# Mutations in a minibinder against a Lacticaseibacillus DUF2642 domain-containing protein

Target sequence, possibly one domain of the protein: MLMAQRTTEIISILEDALLTKRPVQIHTIDKRKLHGVIDAITPGQVKPYADRSTVTITTAKGETRVQEYAIAKIAWA

Starting minibinder, 93 residues: SNLDVSALSRRQRERLVQMMMRRLQRLLRRARRSGSRRARRRARRALRRYHRILMQMGDEELAHQFFAHFDQDELRELLEEEEEEEDEEEEEQ

A model of the two together, with the target as the first chain:
Amino acid sequence: MLMAQRTTEIISILEDALLTKRPVQIHTIDKRKLHGVIDAITPGQVKPYADRSTVTITTAKGETRVQEYAIAKIAWA
Amino acid sequence: SNLDVSALSRRQRERLVQMMMRRLQRLLRRARRSGSRRARRRARRALRRYHRILMQMGDEELAHQFFAHFDQDELRELLEEEEEEEDEEEEEQ
């Protein structure tokens, strides 16, 4: 039985991945899988580190952005 | 099948987002009340459909407004459920 990741775990892994440059795999709400290195976590206009952060990830196909709220799951690759 | 949400006016986009929020709210409430797998599956499908619509709409502020109304941990729990997968449970006395 799988347990869903909590928001605090998602944020912790994102921050660690940014600092260490260790690759991650991100699963999105629409079932996309993104594999790559986190380059930036950009806070939204309202509050830093709020529920509006944008994550910039470099994958084999190039740089892309994903909204924090769209991350269903994140794991170390 | 032929809905072009990117062509909607700002007011039309706002109304669509409000409708989607209200419907997902009702589906989640029903799923909580019933506890049924079917009700949870309906809520999950709606969440995925609405996310796709929000991405097509391209309005970042409205997408944030939509997701701010919901508990993200609840949404992740809904998404983490493997549909159709059955775990064999071992009997205990």
């Amino acid at each position: 039985m799988l347990m869903a990741q909590r928001t605090t775990e998602i944020i912790s892994i994102l921050e660690d991945a940014l600092l260490t440059k260790r690759p991650v795999q991100i699963h999105t709400i629409d079932k996309r899988k993104l594999h790559g290195v986190i380059d930036a976590i950009t806070p939204g206009q309202v509050k830093p580190y709020a529920d509006r952060s944008t994550v910039t990830i470099t994958t084999a196909k190039g740089e892309t952005r994903v909204q924090e709220y769209a991350i269903a799951k994140i794991a170390w690759a | 099948s032929n809905l072009d949400v990117s062509a909607l006016s700002r007011r039309q986009r706002e109304r669509l987002v409000q409708m989607m929020m209200r419907r997902l709210q009702r589906l989640l409430r029903r799923a909580r009340r019933s506890g049924s797998r079917r009700a949870r599956r309906r809520a999950r499908r709606a969440l995925r459909r609405y996310h796709r619509i929000l991405m097509q709409m391209g309005d970042e502020e409205l997408a944030h407004q939509f997701f701010a109304h919901f508990d993200q941990d609840e949404l992740r729990e809904l998404l983490e459920e493997e549909e159709e997968e059955e775990d064999e449970e071992e009997e205990e006395q």

The site includes the target's N-terminal segment (M1 to I10), the stretch from I29 to K31, a loop bearing Y49 and R52, and residues R65 to K73, where Y69 lies in a short helix. The binder faces it with helices 2, 3 and 4. All structures and binding effects described here come from computation, not experiment. Each mutant is made from and compared with the reference, the best design up to that point.

## E83Y

E83Y, in binder helix 4, is predicted to leave binding about unchanged and is not kept. The glutamate has no stable partner, whereas the tyrosine rests against target K73, a contact that apparently adds little.

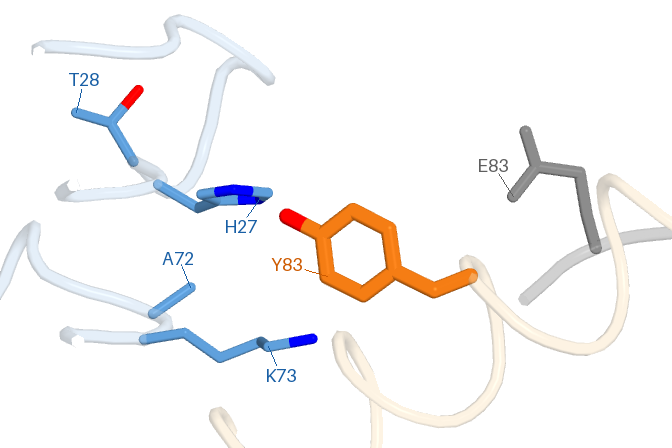
E83Y beside target H27, A72 and K73, with the old side chain in gray, the new one in orange and target residues in blue. The close-ups each come from a single predicted structure, whose polar contacts are dashed; the text goes by what most predictions agree on, which may be fewer bonds.

## L47F/D73M

L47F/D73M is predicted to diminish binding greatly and is discarded. In the reference, L47 in helix 2 grazes target I29, while D73 in helix 4 lies against target R6 and hydrogen-bonds to the backbone and side chain of T7. The mutant cannot be placed reliably on the target. Methionine is a poor substitute for a carboxylate in such bonds, but the bulkier F47 may also contribute.

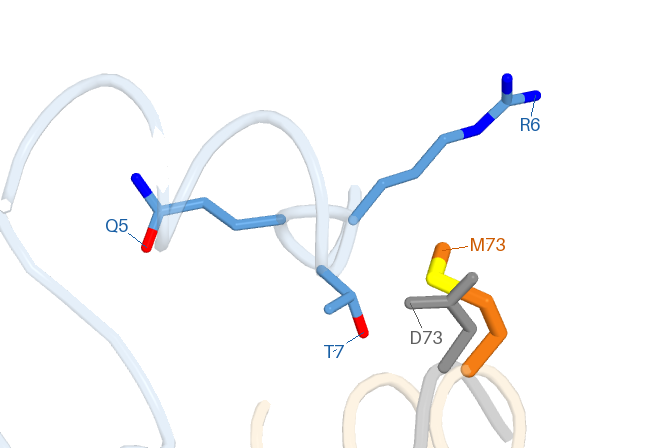
D73M overlaid on the reference pose, near target Q5, R6 and T7.

## E82R

The helix 4 charge reversal E82R scores level with the reference and is not adopted. Neither side chain engages the target consistently, and a new contact between binder R48 and target I29 brings no evident benefit.

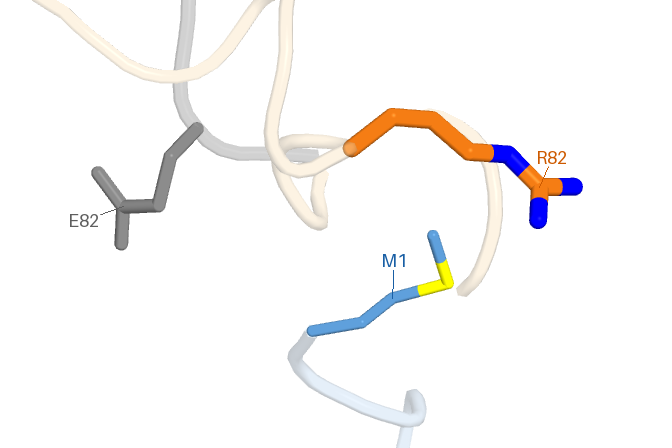
E82R, with target M1.

## R76Y

With R76Y, the modelled interaction gets much weaker, so R76 stays. From helix 4, the arginine hydrogen-bonds to target T7 and the backbone of I71 while lying against I10 and A72. No dependable binding mode emerges for the mutant, probably because a rigid ring cannot reproduce arginine's reach and array of hydrogen-bond donors.

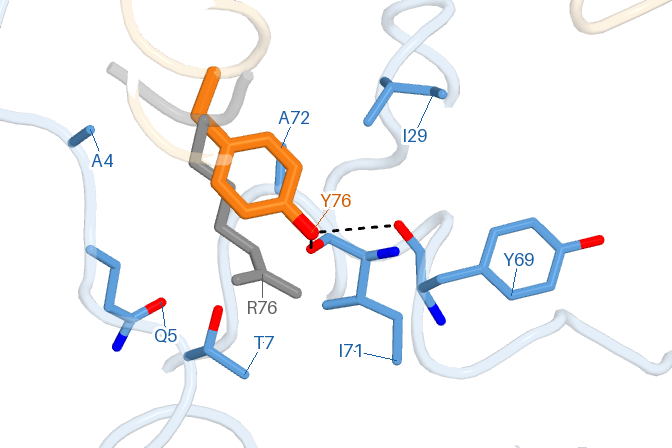
R76Y among target T7, Y69, I71 and A72.

## E80F

E80F, also in helix 4, is predicted to boost binding and is carried forward. The glutamate touches target L2 and A4 and forms a salt bridge with K73. Phenylalanine gives up the bridge but covers target L2, M3 and A4, suggesting that this nonpolar segment is better matched by a hydrophobic ring than by a charge.

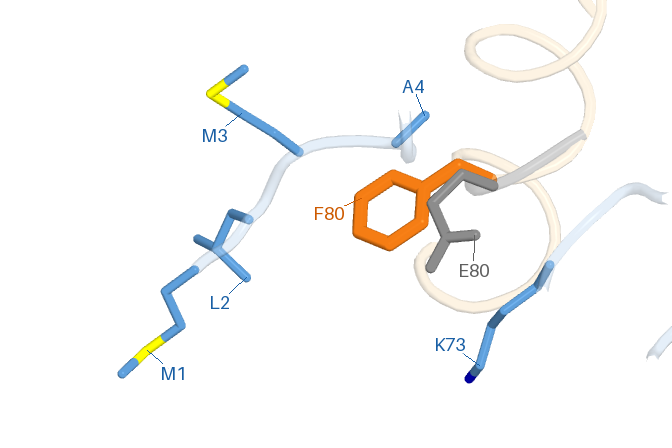
E80F with target M1 to A4 and K73.

## E82D

E82D is predicted to be harmless but offers no gain, and E82 remains. In the new reference, E82 forms a salt bridge with target K31. The shorter aspartate loses it, while binder L79 picks up target A72. Either the bridge is worth little or the added packing offsets its loss.

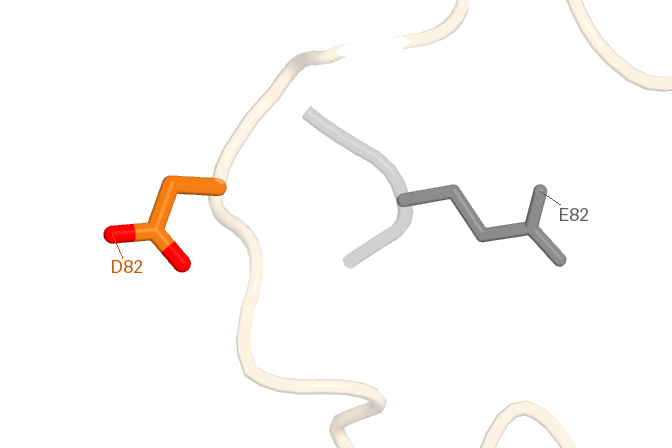
E82D, with no target residue near enough to be shown.

## L79K

L79K is expected to reduce affinity sharply and is rejected. The helix 4 leucine sits against target I29, whereas the lysine mutant has no trustworthy placement. A likely cause is the cost of bringing a charged group into a contact between aliphatic side chains.

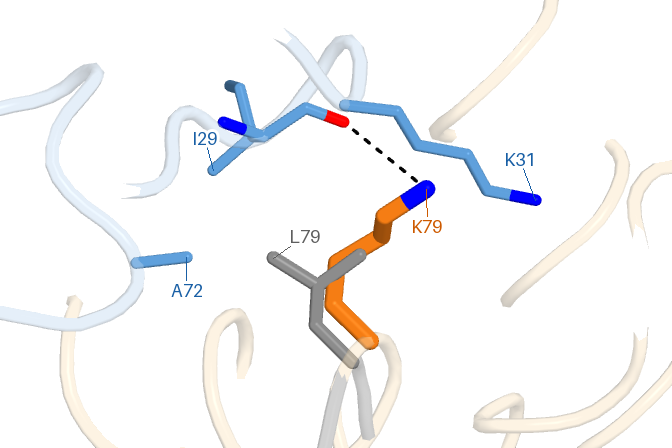
L79K near target I29, K31 and A72.

## Q72L

Q72L, in helix 4, scores above the reference and replaces it. Glutamine contacts only target Y69, while leucine meets both Y69 and R52, plausibly fitting the aromatic ring and the hydrocarbon part of the arginine better. Elsewhere, binder R76 gains a hydrogen bond to the backbone of target E68, and binder H64 loses contact with target R52.

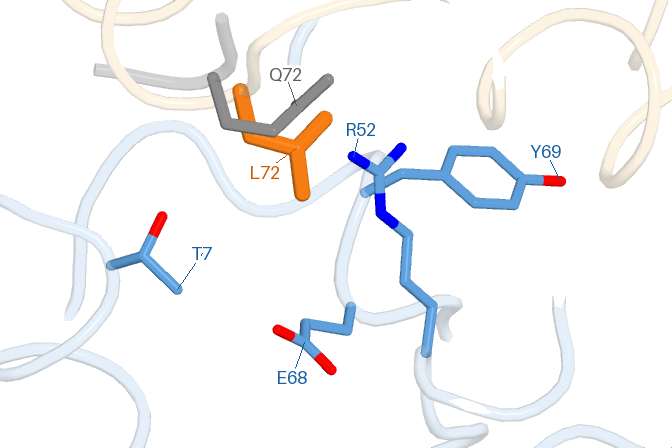
Q72L with target T7, R52, E68 and Y69.

## R48W/L72Y

R48W/L72Y is predicted to be very harmful, and neither mutation is kept. R48, in helix 2, hydrogen-bonds to the backbone of target I29 and lies along K31; tryptophan merely leans on I29. Y72 retains the leucine's partners and adds a hydrogen bond to target R52, but the bonds from the binder's F67 backbone to target R52 and from binder R76 to target E68 disappear. These lost polar contacts may explain the decline, which cannot be assigned to either mutation alone.

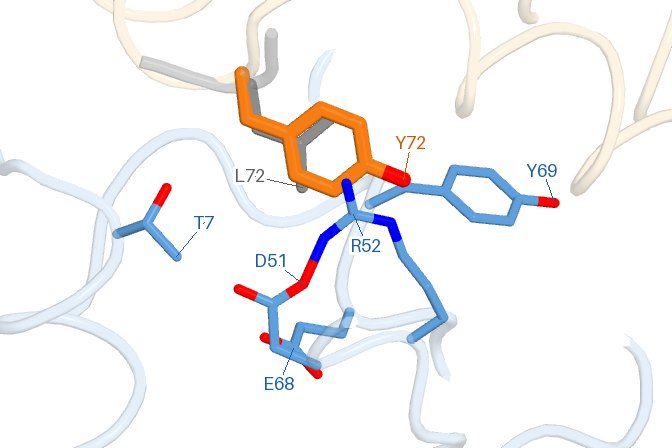
L72Y with target D51, R52, E68 and Y69.

## Q65M

Q65M, in helix 3, has no appreciable predicted effect and is set aside. Glutamine and methionine are similar in length and both touch target Y49, so polarity seems unimportant to this contact.

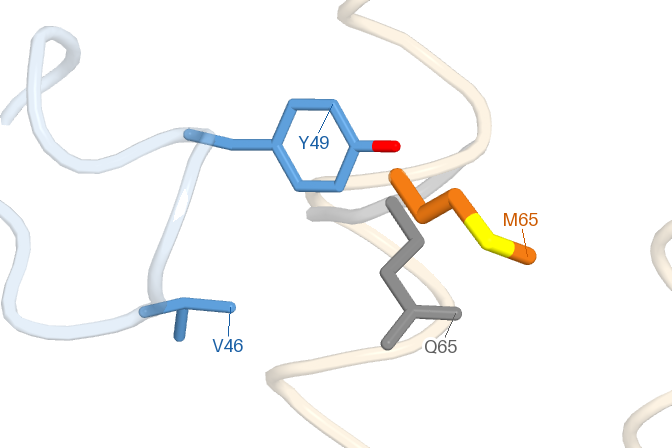
Q65M beside target V46 and Y49.

## H51Y/A63G

The modelled interaction gets stronger with H51Y/A63G, and both mutations enter the reference. In helix 2, Y51 preserves the histidine's contacts with target I29 and D30 and also reaches A70. Position 63, in helix 3, only skims target Y69 as either alanine or glycine, and binder Q65 loses touch with target Y49. The larger ring at 51 is a plausible explanation, although neither mutation is tested separately.

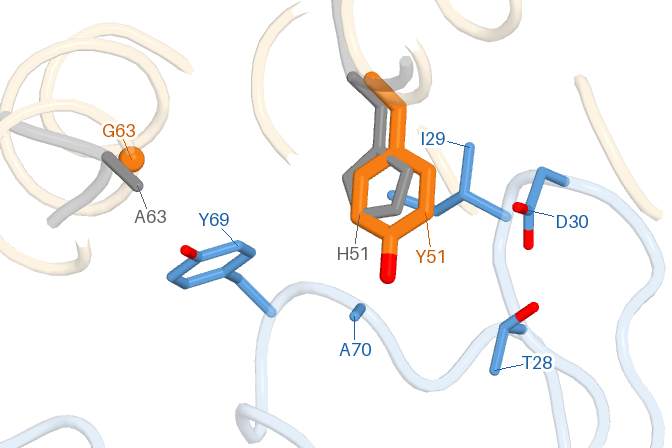
H51Y/A63G with target I29, D30, Y69 and A70.

## R48K/L72R

R48K/L72R scores far below the reference and is dropped. K48 stays near the like charge of target K31 but loses the arginine's packing and its hydrogen bond to the I29 backbone. R72 forms salt bridges with target D51 and E68, yet also brings positive charge close to R52, and binder H64 loses its bond to target Q67. The new ion pairs apparently fail to compensate, and either mutation could be responsible.

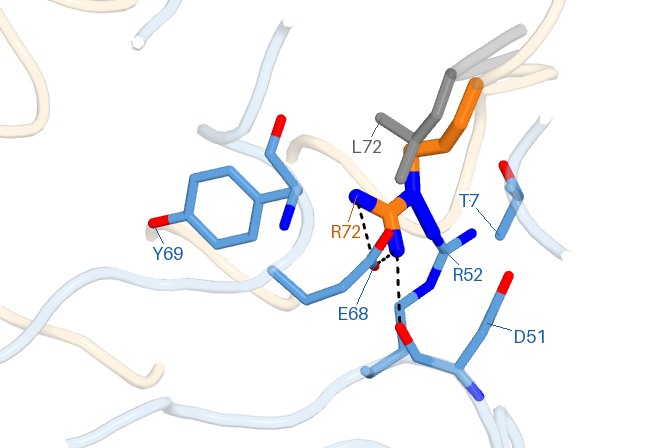
L72R among target D51, R52, E68 and Y69.

## H64F

H64F, in helix 3, is predicted to be neutral, and the histidine is retained. H64 hydrogen-bonds to target Q67 and contacts Y69. Phenylalanine cannot make that bond but nestles among target R52, Q67 and Y69, in what looks like an even exchange.

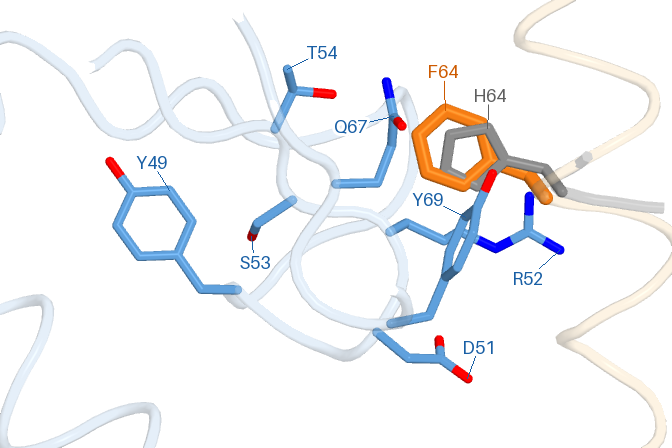
H64F with target Y49, R52, Q67 and Y69.

## Y51K

A large loss of binding is predicted for Y51K, which is not kept. The tyrosine spans target I29, D30 and A70, and with lysine the binder's position becomes uncertain. Although target D30 is acidic, this surface seems to favor a flat ring, as in histidine or tyrosine, over a flexible cation.

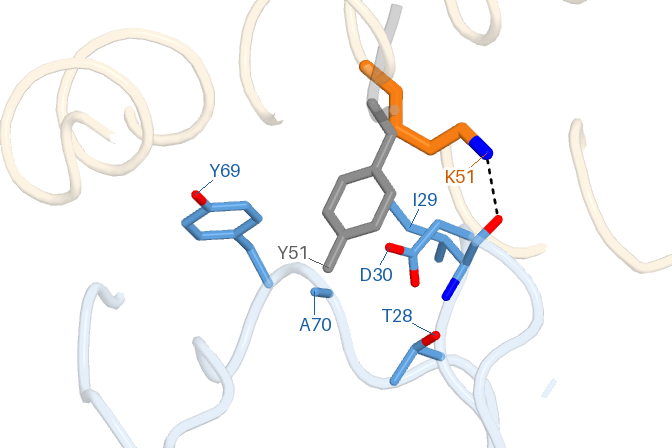
Y51K near target I29, D30, Y69 and A70.

## R48Y/F70W

R48Y/F70W is expected to reduce affinity severely, so the reference stands. Y48 touches target D30 but lacks the arginine's backbone hydrogen bond to I29 and its contacts with I29 and K31. Binder loop residue F70 brushes target R52, whereas W70 has no lasting contact, and binder R76 loses its bond to the backbone of target E68. The changes at 48 offer a likely explanation, but an effect of W70 cannot be excluded.

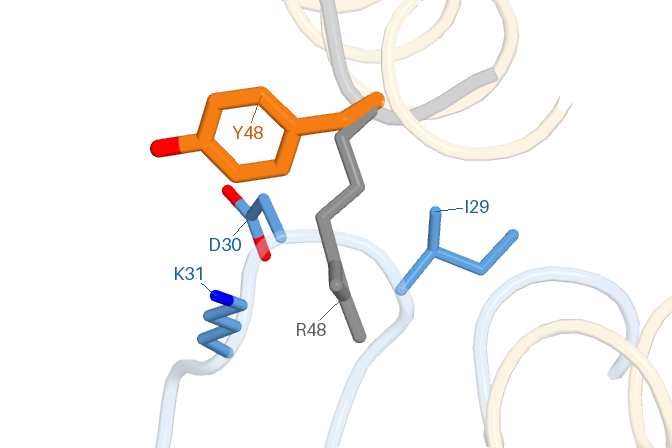
R48Y beside target I29, D30 and K31.

## V5L

V5L leaves the modelled interaction essentially as it is and is not adopted. This binder loop position does not engage the target with either side chain. Binder Q65 regains contact with target Y49, to no apparent advantage.

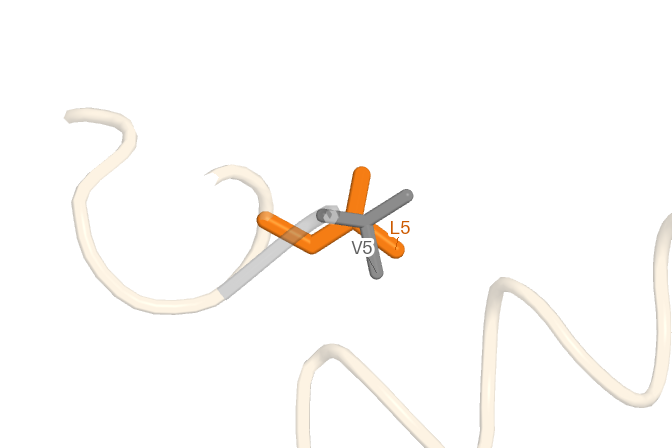
V5L, with no target residue within drawing range.

## Q65M in the updated reference

Q65M is again predicted to be harmless without being helpful, and Q65 stays. Here the glutamine has no persistent partner and methionine restores the contact with target Y49, further suggesting that this contact matters little.

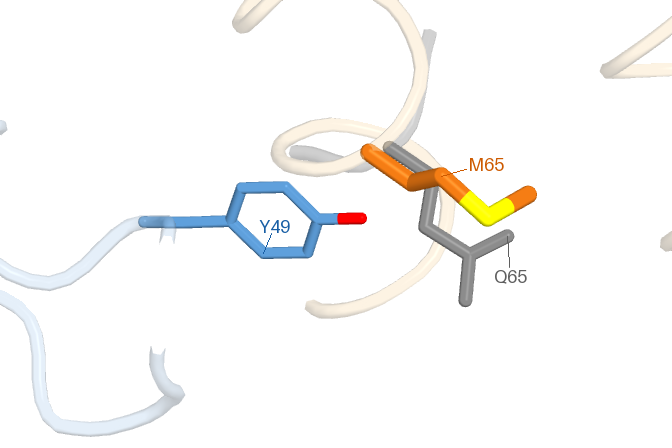
Q65M next to target Y49.

## A68T

A68T, in helix 3, scores about the same as the reference and is not carried forward. Alanine sits against target Y49, while the branched threonine makes only glancing contact with Y49 and R52. Binder F80 also loses target M1, and these shifts appear to be tolerated.

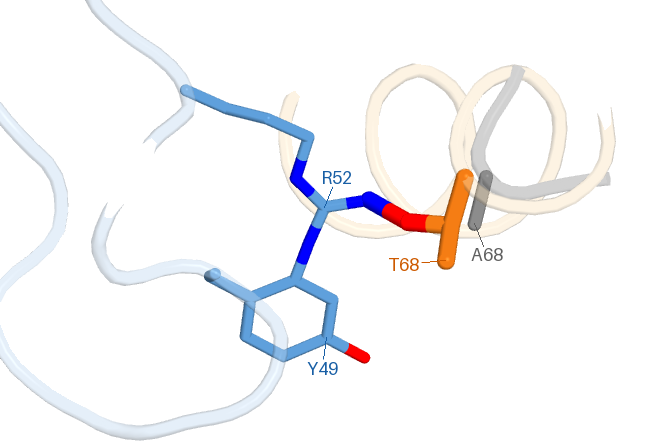
A68T with target Y49 and R52.

## H51Y/A63G/Q72L/E80F and the target's preferences

The best design carries H51Y/A63G/Q72L/E80F. It scores far above the starting minibinder, and its interface is predicted with confidence.

Final sequence: SNLDVSALSRRQRERLVQMMMRRLQRLLRRARRSGSRRARRRARRALRRYYRILMQMGDEELGHQFFAHFDLDELRELLFEEEEEEDEEEEEQ

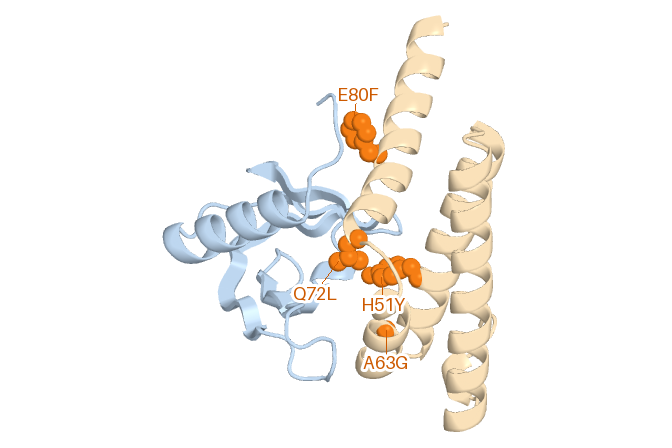
The final complex, with the target in pale blue, the binder in pale orange and the side chains that differ from the start as orange spheres.

The predictions favor hydrophobic packing arranged around hydrogen bonds to the target's backbone. On binder helix 4, this means phenylalanine at 80 over the target's nonpolar N-terminus, leucine at 79 against target I29 and A72, leucine at 72 against target R52 and Y69, and arginine at 76 bonded to target T7, E68 and I71. Single mutations support each of these choices. On helix 2, a ring is favored at 51, with tyrosine covering target I29, D30 and A70 in the best design. Binder R48 and D73, which bond to the backbones of target I29 and T7 respectively, also seem worth preserving, though that evidence comes only from double mutants.

The predictions disfavor lysine at binder position 51 or 79, tyrosine at 76, and every tested pair that replaces R48. Salt bridges are an unreliable guide, since giving one up at 80 is predicted to help and losing one at 82 makes little difference. Binder positions 5, 64, 65, 68, 82 and 83 tolerate the substitutions tried, but without any predicted gain in binding.